# Mutating a minibinder against a DUF3224 protein

The site posed a mixed chemical problem: a binder had to cover exposed hydrophobic side chains on a β-sheet while accommodating the polar and charged groups around them. The target was a DUF3224 domain-containing protein from Pseudomonadota, and the binder a 94-residue miniprotein.

Target sequence: MSDKKPLVATGEFLVTLSAPEAVLHEGAPTSGRHTLSKTYQGGLQGRASGEMLSAGQPQNGQASYVAIESFTGSLGGQTGGFSLAHFGEMDNGSEILKVNIVPGSGDGELTGIRGHLQIRRDAGKHFYTLTYWII

Starting binder: DKNKNSLKVTLYIAEDGKKRLRVEMRIGGKDHIFDVDFDEDKFSYEAVSVNEENKDRELIVFFDKKKGILYLAFDPGFLIEVDFEKVPRKKIKR

Co-folded model of the target and the binder:
């Protein structure tokens, strides 16, 4: 179990966001709440659902979001699920995106999964690279 | 000037009554220009990029007609609220 040998899965996903829900924060920056739904293809095959919160003024180049999504399906022929946690930020032309597997969230054949996901956009499509291992 | 962030939303109305919403944003020195065939009776609209610089980003437009609010969800979902009543209307001659 101490021998961590990262594996890589690649593919695409489609994402749908709900219409934003009101967020009742007196004195807070503008914020939005969406549910999200994803379909993963490629090394991940399955669906994810989750929630997204955003804040800021992206028209001014300044905003952040967080999200939790839960995947169910298969990964490299192994069936199960896990959750991903997102932190994204834009600040005057700089963008940061971290997407990590929530530790302990794996179930089924994916119990013990750890890792992170990179997202790349190209021609209106979302591509991912999942780097993962099972402990 | 080219470092200034901006947002411009315009409703174009053709002589036949067809409507197109154009969303123009400059963020971090990059231009993002989207068109939406806009009939005002839908809840959501997926925008079509009209310039090469933003082909890798998407925009989803939500319209709350009762409140008169456009919500622009800029990929991955950063939210901008726009008062639809204040969006300029321009007529297009054909």
């Amino acid at each position: 179990m101490s021998d961590k040998k990262p594996l890589v899965a690649t593919g695409e996903f489609l994402v749908t966001l709900s219409a934003p829900e009101a967020v009742l924060h007196e004195g807070a920056p503008t914020s939005g709440r969406h549910t999200l739904s994803k379909t993963y293809q490629g090394g991940l095959q399955g669906r994810a659902s989750g929630e997204m919160l955003s804040a800021g003024q992206p028209q001014n180049g300044q905003a952040s979001y967080v999200a939790i999504e839960s995947f169910t399906g298969s990964l490299g022929g192994q069936t199960g699920g896990f959750s991903l946690a997102h932190f994204g930020e834009m600040d005057n032309g700089s963008e940061i995106l971290k997407v990590n597997i929530v530790p302990g969230s794996g179930d089924g054949e994916l119990t013990g999964i750890r890792g992170h996901l990179q997202i790349r956009r190209d021609a209106g499509k979302h591509f991912y690279t999942l780097t993962y291992w099972i402990i | 000037d080219k470092n200034k962030n901006s947002l411009k939303v315009t409703l174009y109305i053709a002589e036949d009554g067809k409507k197109r919403l154009r969303v123009e944003m400059r963020i971090g020195g990059k231009d993002h220009i989207f068109d939406v065939d806009f009939d005002e009776d839908k809840f959501s609209y997926e925008a079509v990029s009209v310039n090469e610089e933003n082909k890798d980003r998407e925009l989803i437009v939500f319209f709350d007609k009762k409140k008169g609010i456009l919500y622009l969800a800029f990929d991955p979902g950063f939210l901008i609220e726009v008062d639809f009543e204040k969006v300029p209307r321009k007529k297009i001659k054909r």

Every structure and binding effect here came from prediction and is at best a plausible guess, since nothing was measured. Each variant was built on, and compared with, the best design so far, called the incumbent. All mutations were in the binder.

## 1. K55→R + E85→N

Both residues lay in loops. K55 made a backbone hydrogen bond to target G124, while E85 had no steady target contact. Predicted affinity rose, and the pair became part of the incumbent. R55 bonded backbone to backbone with target A123 instead, and N85 stayed clear of the target. Neither mutation could be credited alone.

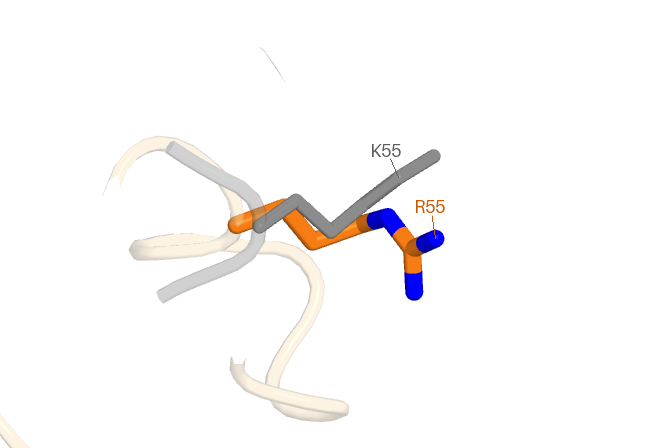
K55→R, with no target residue near enough to draw; close-ups show the old side chain in gray, the new in orange and target residues in blue. The close-ups each come from a single predicted structure, whose polar contacts are dashed; some don't hold up in repeat predictions, and the text doesn't count them.

## 2. E58→Q

Loop residue E58 grazed target G124 and H126. The calculation disfavored the amide. Q58 brushed target L97, K98 and Q118 instead, and the R55 backbone bond disappeared. The negative charge may have helped position this loop near target R121.

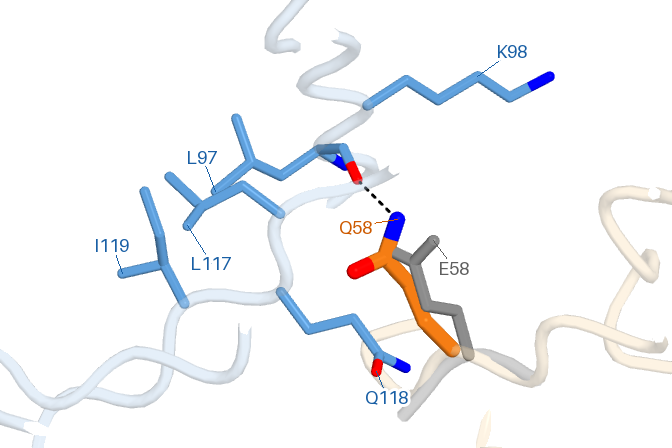
E58→Q, with the old binder laid onto the new pose, beside target L97, K98, L117, Q118 and I119.

## 3. L7→K

L7, on strand 1, packed against target Q59. Predicted binding was essentially unchanged, so leucine stayed. K7 still lay against Q59, presumably through its aliphatic stem. Elsewhere, gains such as a salt bridge from R55 to target D122 came with losses such as the hydrogen bond from D75 to target H126.

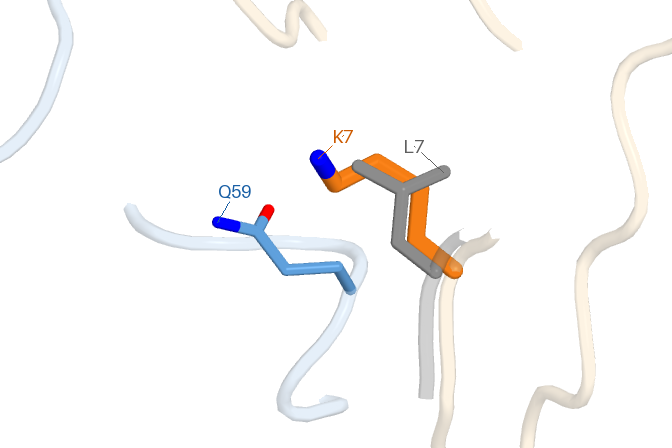
L7→K beside target Q59.

## 4. I27→L + D75→E

I27, on strand 2, lightly touched target P58, Q59, G61 and M90. Loop residue D75 packed and formed a salt bridge with target R121, and hydrogen-bonded to target H126. Predicted affinity held level, and neither mutation was kept. L27 rested on Q59, while E75 retained only the salt bridge, suggesting that either acid could supply it.

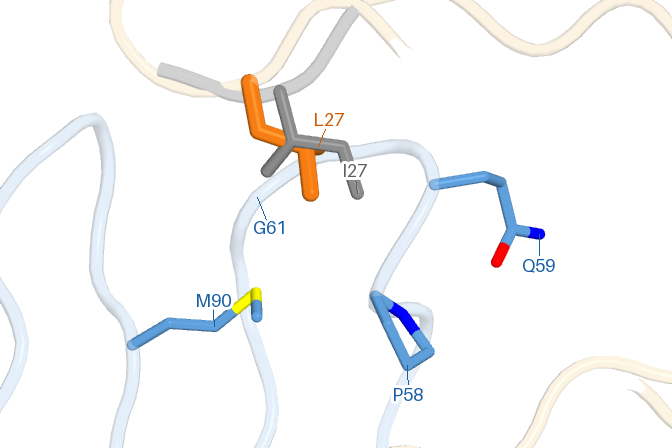
I27→L among target P58, Q59, G61 and M90.

## 5. F62→G

F62, on strand 5, covered target L17, S18, A19 and P20. Predicted affinity fell steeply, and no reliable pose emerged. Glycine removed a broad hydrophobic surface and, being a poor strand former, may also have loosened the binder's sheet.

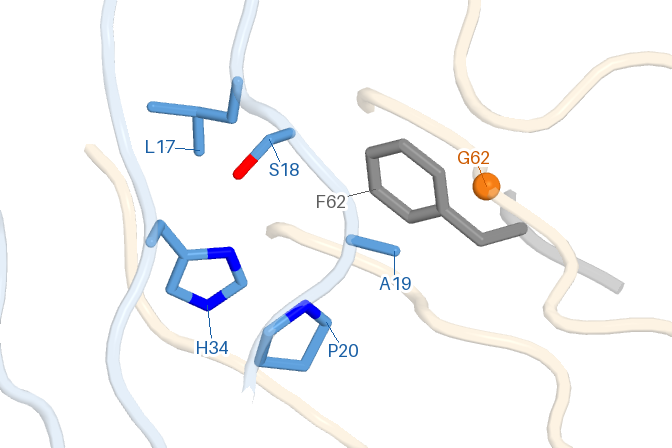
F62→G beside target L17, S18, A19, P20 and H34.

## 6. N5→D

Loop residue N5 lay against target N60 and hydrogen-bonded to its backbone. This mutation was predicted to diminish binding severely, leaving the binder's placement uncertain. Aspartate has nearly the same shape but cannot donate a side-chain hydrogen bond, and its charge would probably be unwelcome beside a backbone carbonyl.

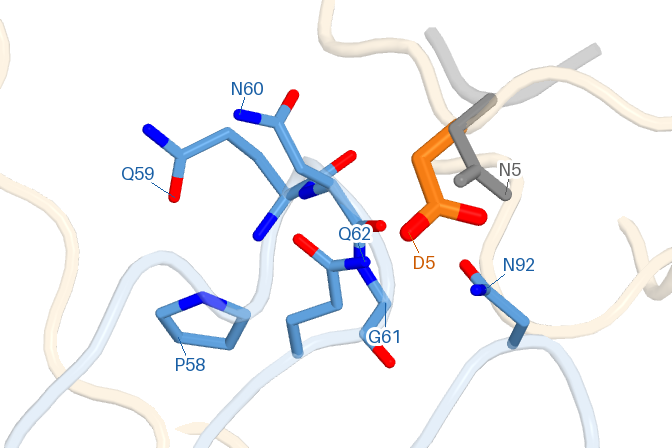
N5→D, laid onto the earlier pose, near target P58, Q59, N60, G61, Q62 and N92.

## 7. I27→L + F74→W

I27 skimmed the patch around target P58 and M90, and F74, on strand 6, packed on M90. Predicted binding was weaker. L27 made only glancing contacts, and W74 had no steady partner. The larger ring was the likelier cause, since leucine had appeared in variant 4 without a net penalty, but neither mutation was tested alone.

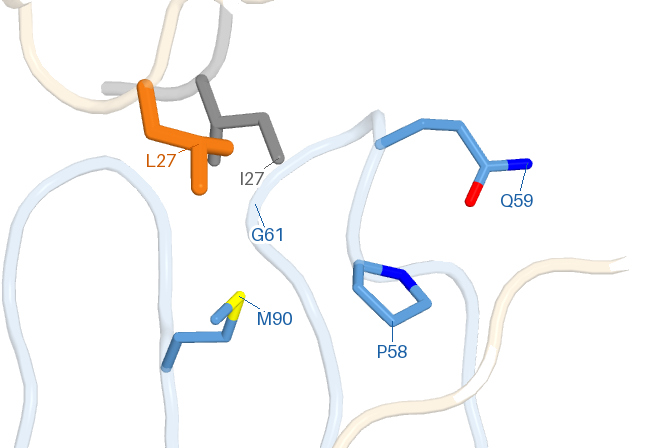
I27→L with target P58, Q59, G61 and M90.

## 8. G28→Q

Loop residue G28 barely reached target N92 and G93. The calculation strongly disfavored glutamine. Q28 did pack on G93, while binder D56 lost target R121 and D75 lost target H126. Similar losses had been tolerated in variant 3, so crowding, or strain in a turn suited to glycine, seemed more plausible.

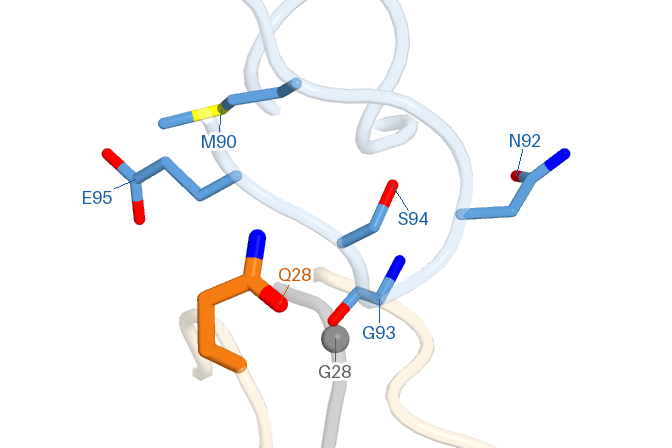
G28→Q near target M90, N92, G93, S94 and E95.

## 9. F43→Q

F43 packed from a loop onto target A19. Predicted affinity hardly moved, and the incumbent stood. Q43 made no lasting contact, which suggested that this ring, unlike F62, contributed little.

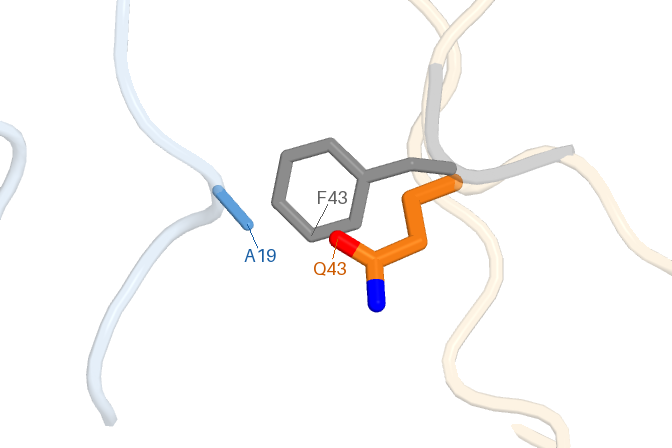
F43→Q beside target A19.

## 10. L7→Y

L7 leaned on target Q59. With tyrosine, predicted binding was far weaker, and the complex could not be modelled with confidence. Since lysine had been tolerated, the trouble was probably the bulk and rigidity of the ring rather than its polar tip.

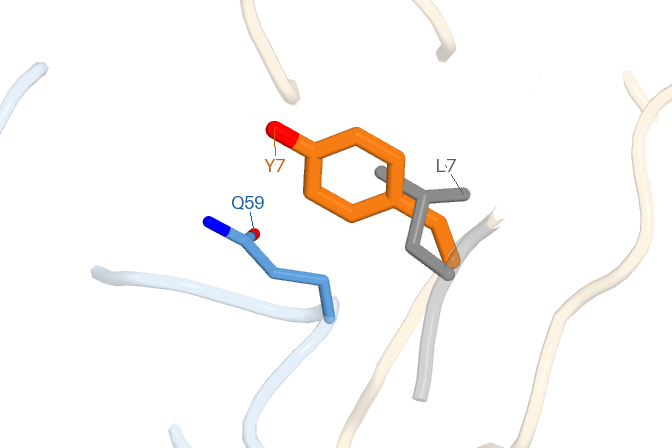
L7→Y, laid onto the earlier pose, beside target Q59.

## 11. F78→V

F78, on strand 7, sat among target P58, A63, S64, Y65 and M90. Predicted affinity dropped sharply, and no dependable binding mode remained. Valine was still hydrophobic but presumably too short to fill the space.

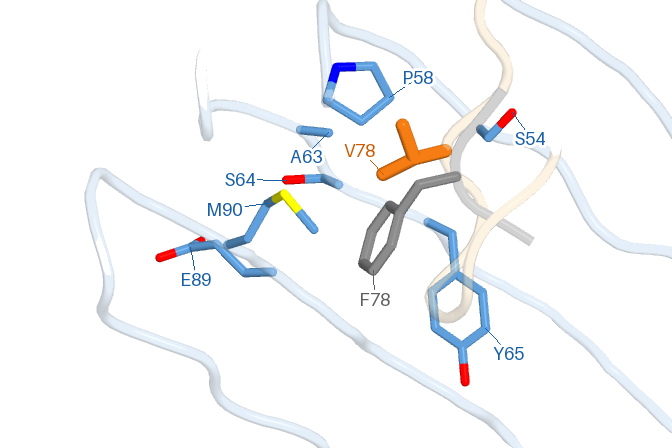
F78→V, laid onto the earlier pose, among target S54, P58, A63, S64, Y65, E89 and M90.

## 12. E46→D

E46, on strand 4, just grazed target V15. The shorter acid was predicted to boost binding and joined the incumbent. D46 itself had no steady contact. Elsewhere, R55 formed a salt bridge with target D122, and E58 formed one with target R121 and took over the hydrogen bond to target H126 from D75. Much of this rearrangement had appeared in neutral variants, so it explained the gain only tentatively.

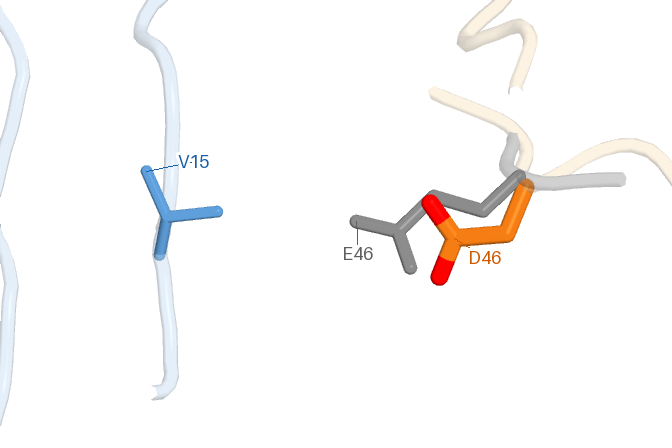
E46→D near target V15.

## 13. A73→L

A73, on strand 6, made no steady contact with the target. Predicted affinity rose, and leucine was carried forward. L73 packed on target L17 and H34, apparently filling a gap that a methyl group could not span and extending the hydrophobic surface beside F62.

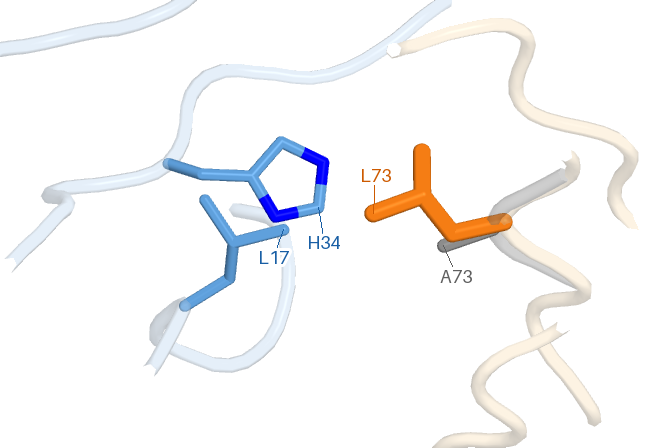
A73→L beside target L17 and H34.

## 14. P76→G

Loop residue P76 packed against target Y65 and L97. Glycine was predicted to diminish binding and was dropped. G76 only brushed target L17, M52 and R121, while neighboring D75 traded its R121 salt bridge for a backbone hydrogen bond and approached the like-charged target E95. Proline probably supplied both packing and the stiffness that aimed D75.

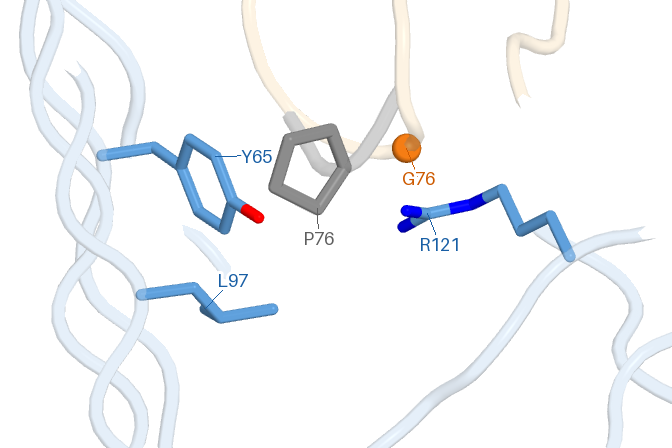
P76→G near target Y65, L97 and R121.

## 15. D75→N

D75 lay against target R121 and formed a salt bridge with it. The neutral amide was disfavored by the calculation. N75 kept the packing but lost the ion pair, and G77 lost its backbone hydrogen bond to target S54. Together with variant 4, this suggested that charge mattered more than length here.

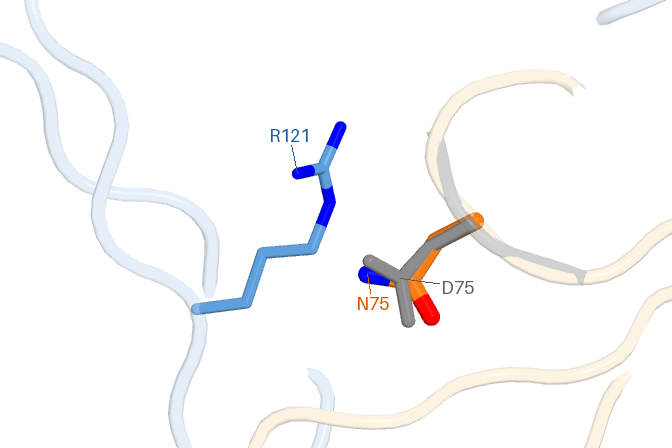
D75→N beside target R121.

## 16. V50→E

V50 sat in a loop without a steady target contact. Predicted affinity fell, so valine remained. E50 also found no partner, although binder V48 gained packing on target A123. The contacts did not explain the decline.

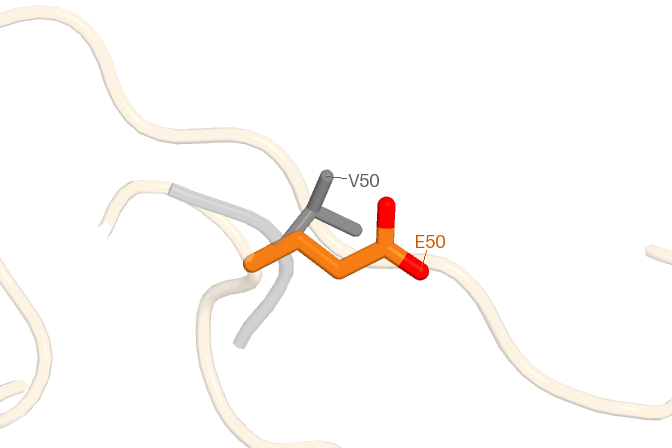
V50→E, with no target residue near enough to draw.

## 17. N54→S

Loop residue N54 had no lasting contact with the target. Serine gave weaker predicted binding and was not retained. It made no steady contact either, and F62 lost its packing on target H34. Asparagine may have helped shape the loop leading into R55, though the cause remained unclear.

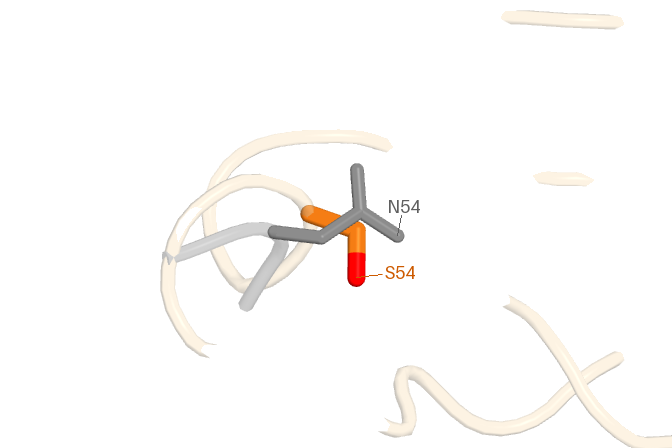
N54→S, with no target residue close enough to show.

## The resulting design

The best design was variant 13, carrying E46→D + K55→R + A73→L + E85→N. Its predicted binding was far stronger than that of the starting binder, and its interface was modelled with confidence.

Final binder: DKNKNSLKVTLYIAEDGKKRLRVEMRIGGKDHIFDVDFDEDKFSYDAVSVNEENRDRELIVFFDKKKGILYLLFDPGFLIEVDFNKVPRKKIKR

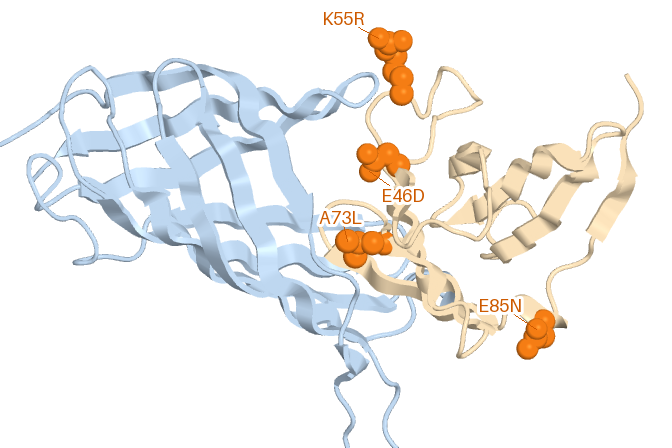
The final complex, with the target in pale blue, the binder in pale orange and side chains that differ from the start as orange spheres.

## What the target wanted

The predictions favored large hydrophobic side chains on two patches. Binder F78 filled the region around target P58, Y65 and M90, supported by F74, P76 and I80. Binder F62 and L73 covered target L17 and H34, with F62, Y71 and L79 meeting target P20.

At the rim, the calculation favored an amide at binder position 5 for the target N60 backbone, and acids at 58 and 75 near target R121. Binder R55 and R57 paired with target D122 and E95, although their charges were never tested separately. Position 7 accepted a flexible, non-aromatic chain, and the ring at 43 appeared dispensable.

The predictions argued against shrinking F62 or F78, replacing P76 with glycine, neutralizing either acid, or placing aspartate at 5. They also disfavored added bulk at 7, 28 and probably 74. Even binder positions without steady contacts, such as 46, 50 and 54, shifted predicted affinity and could not be treated as free to vary.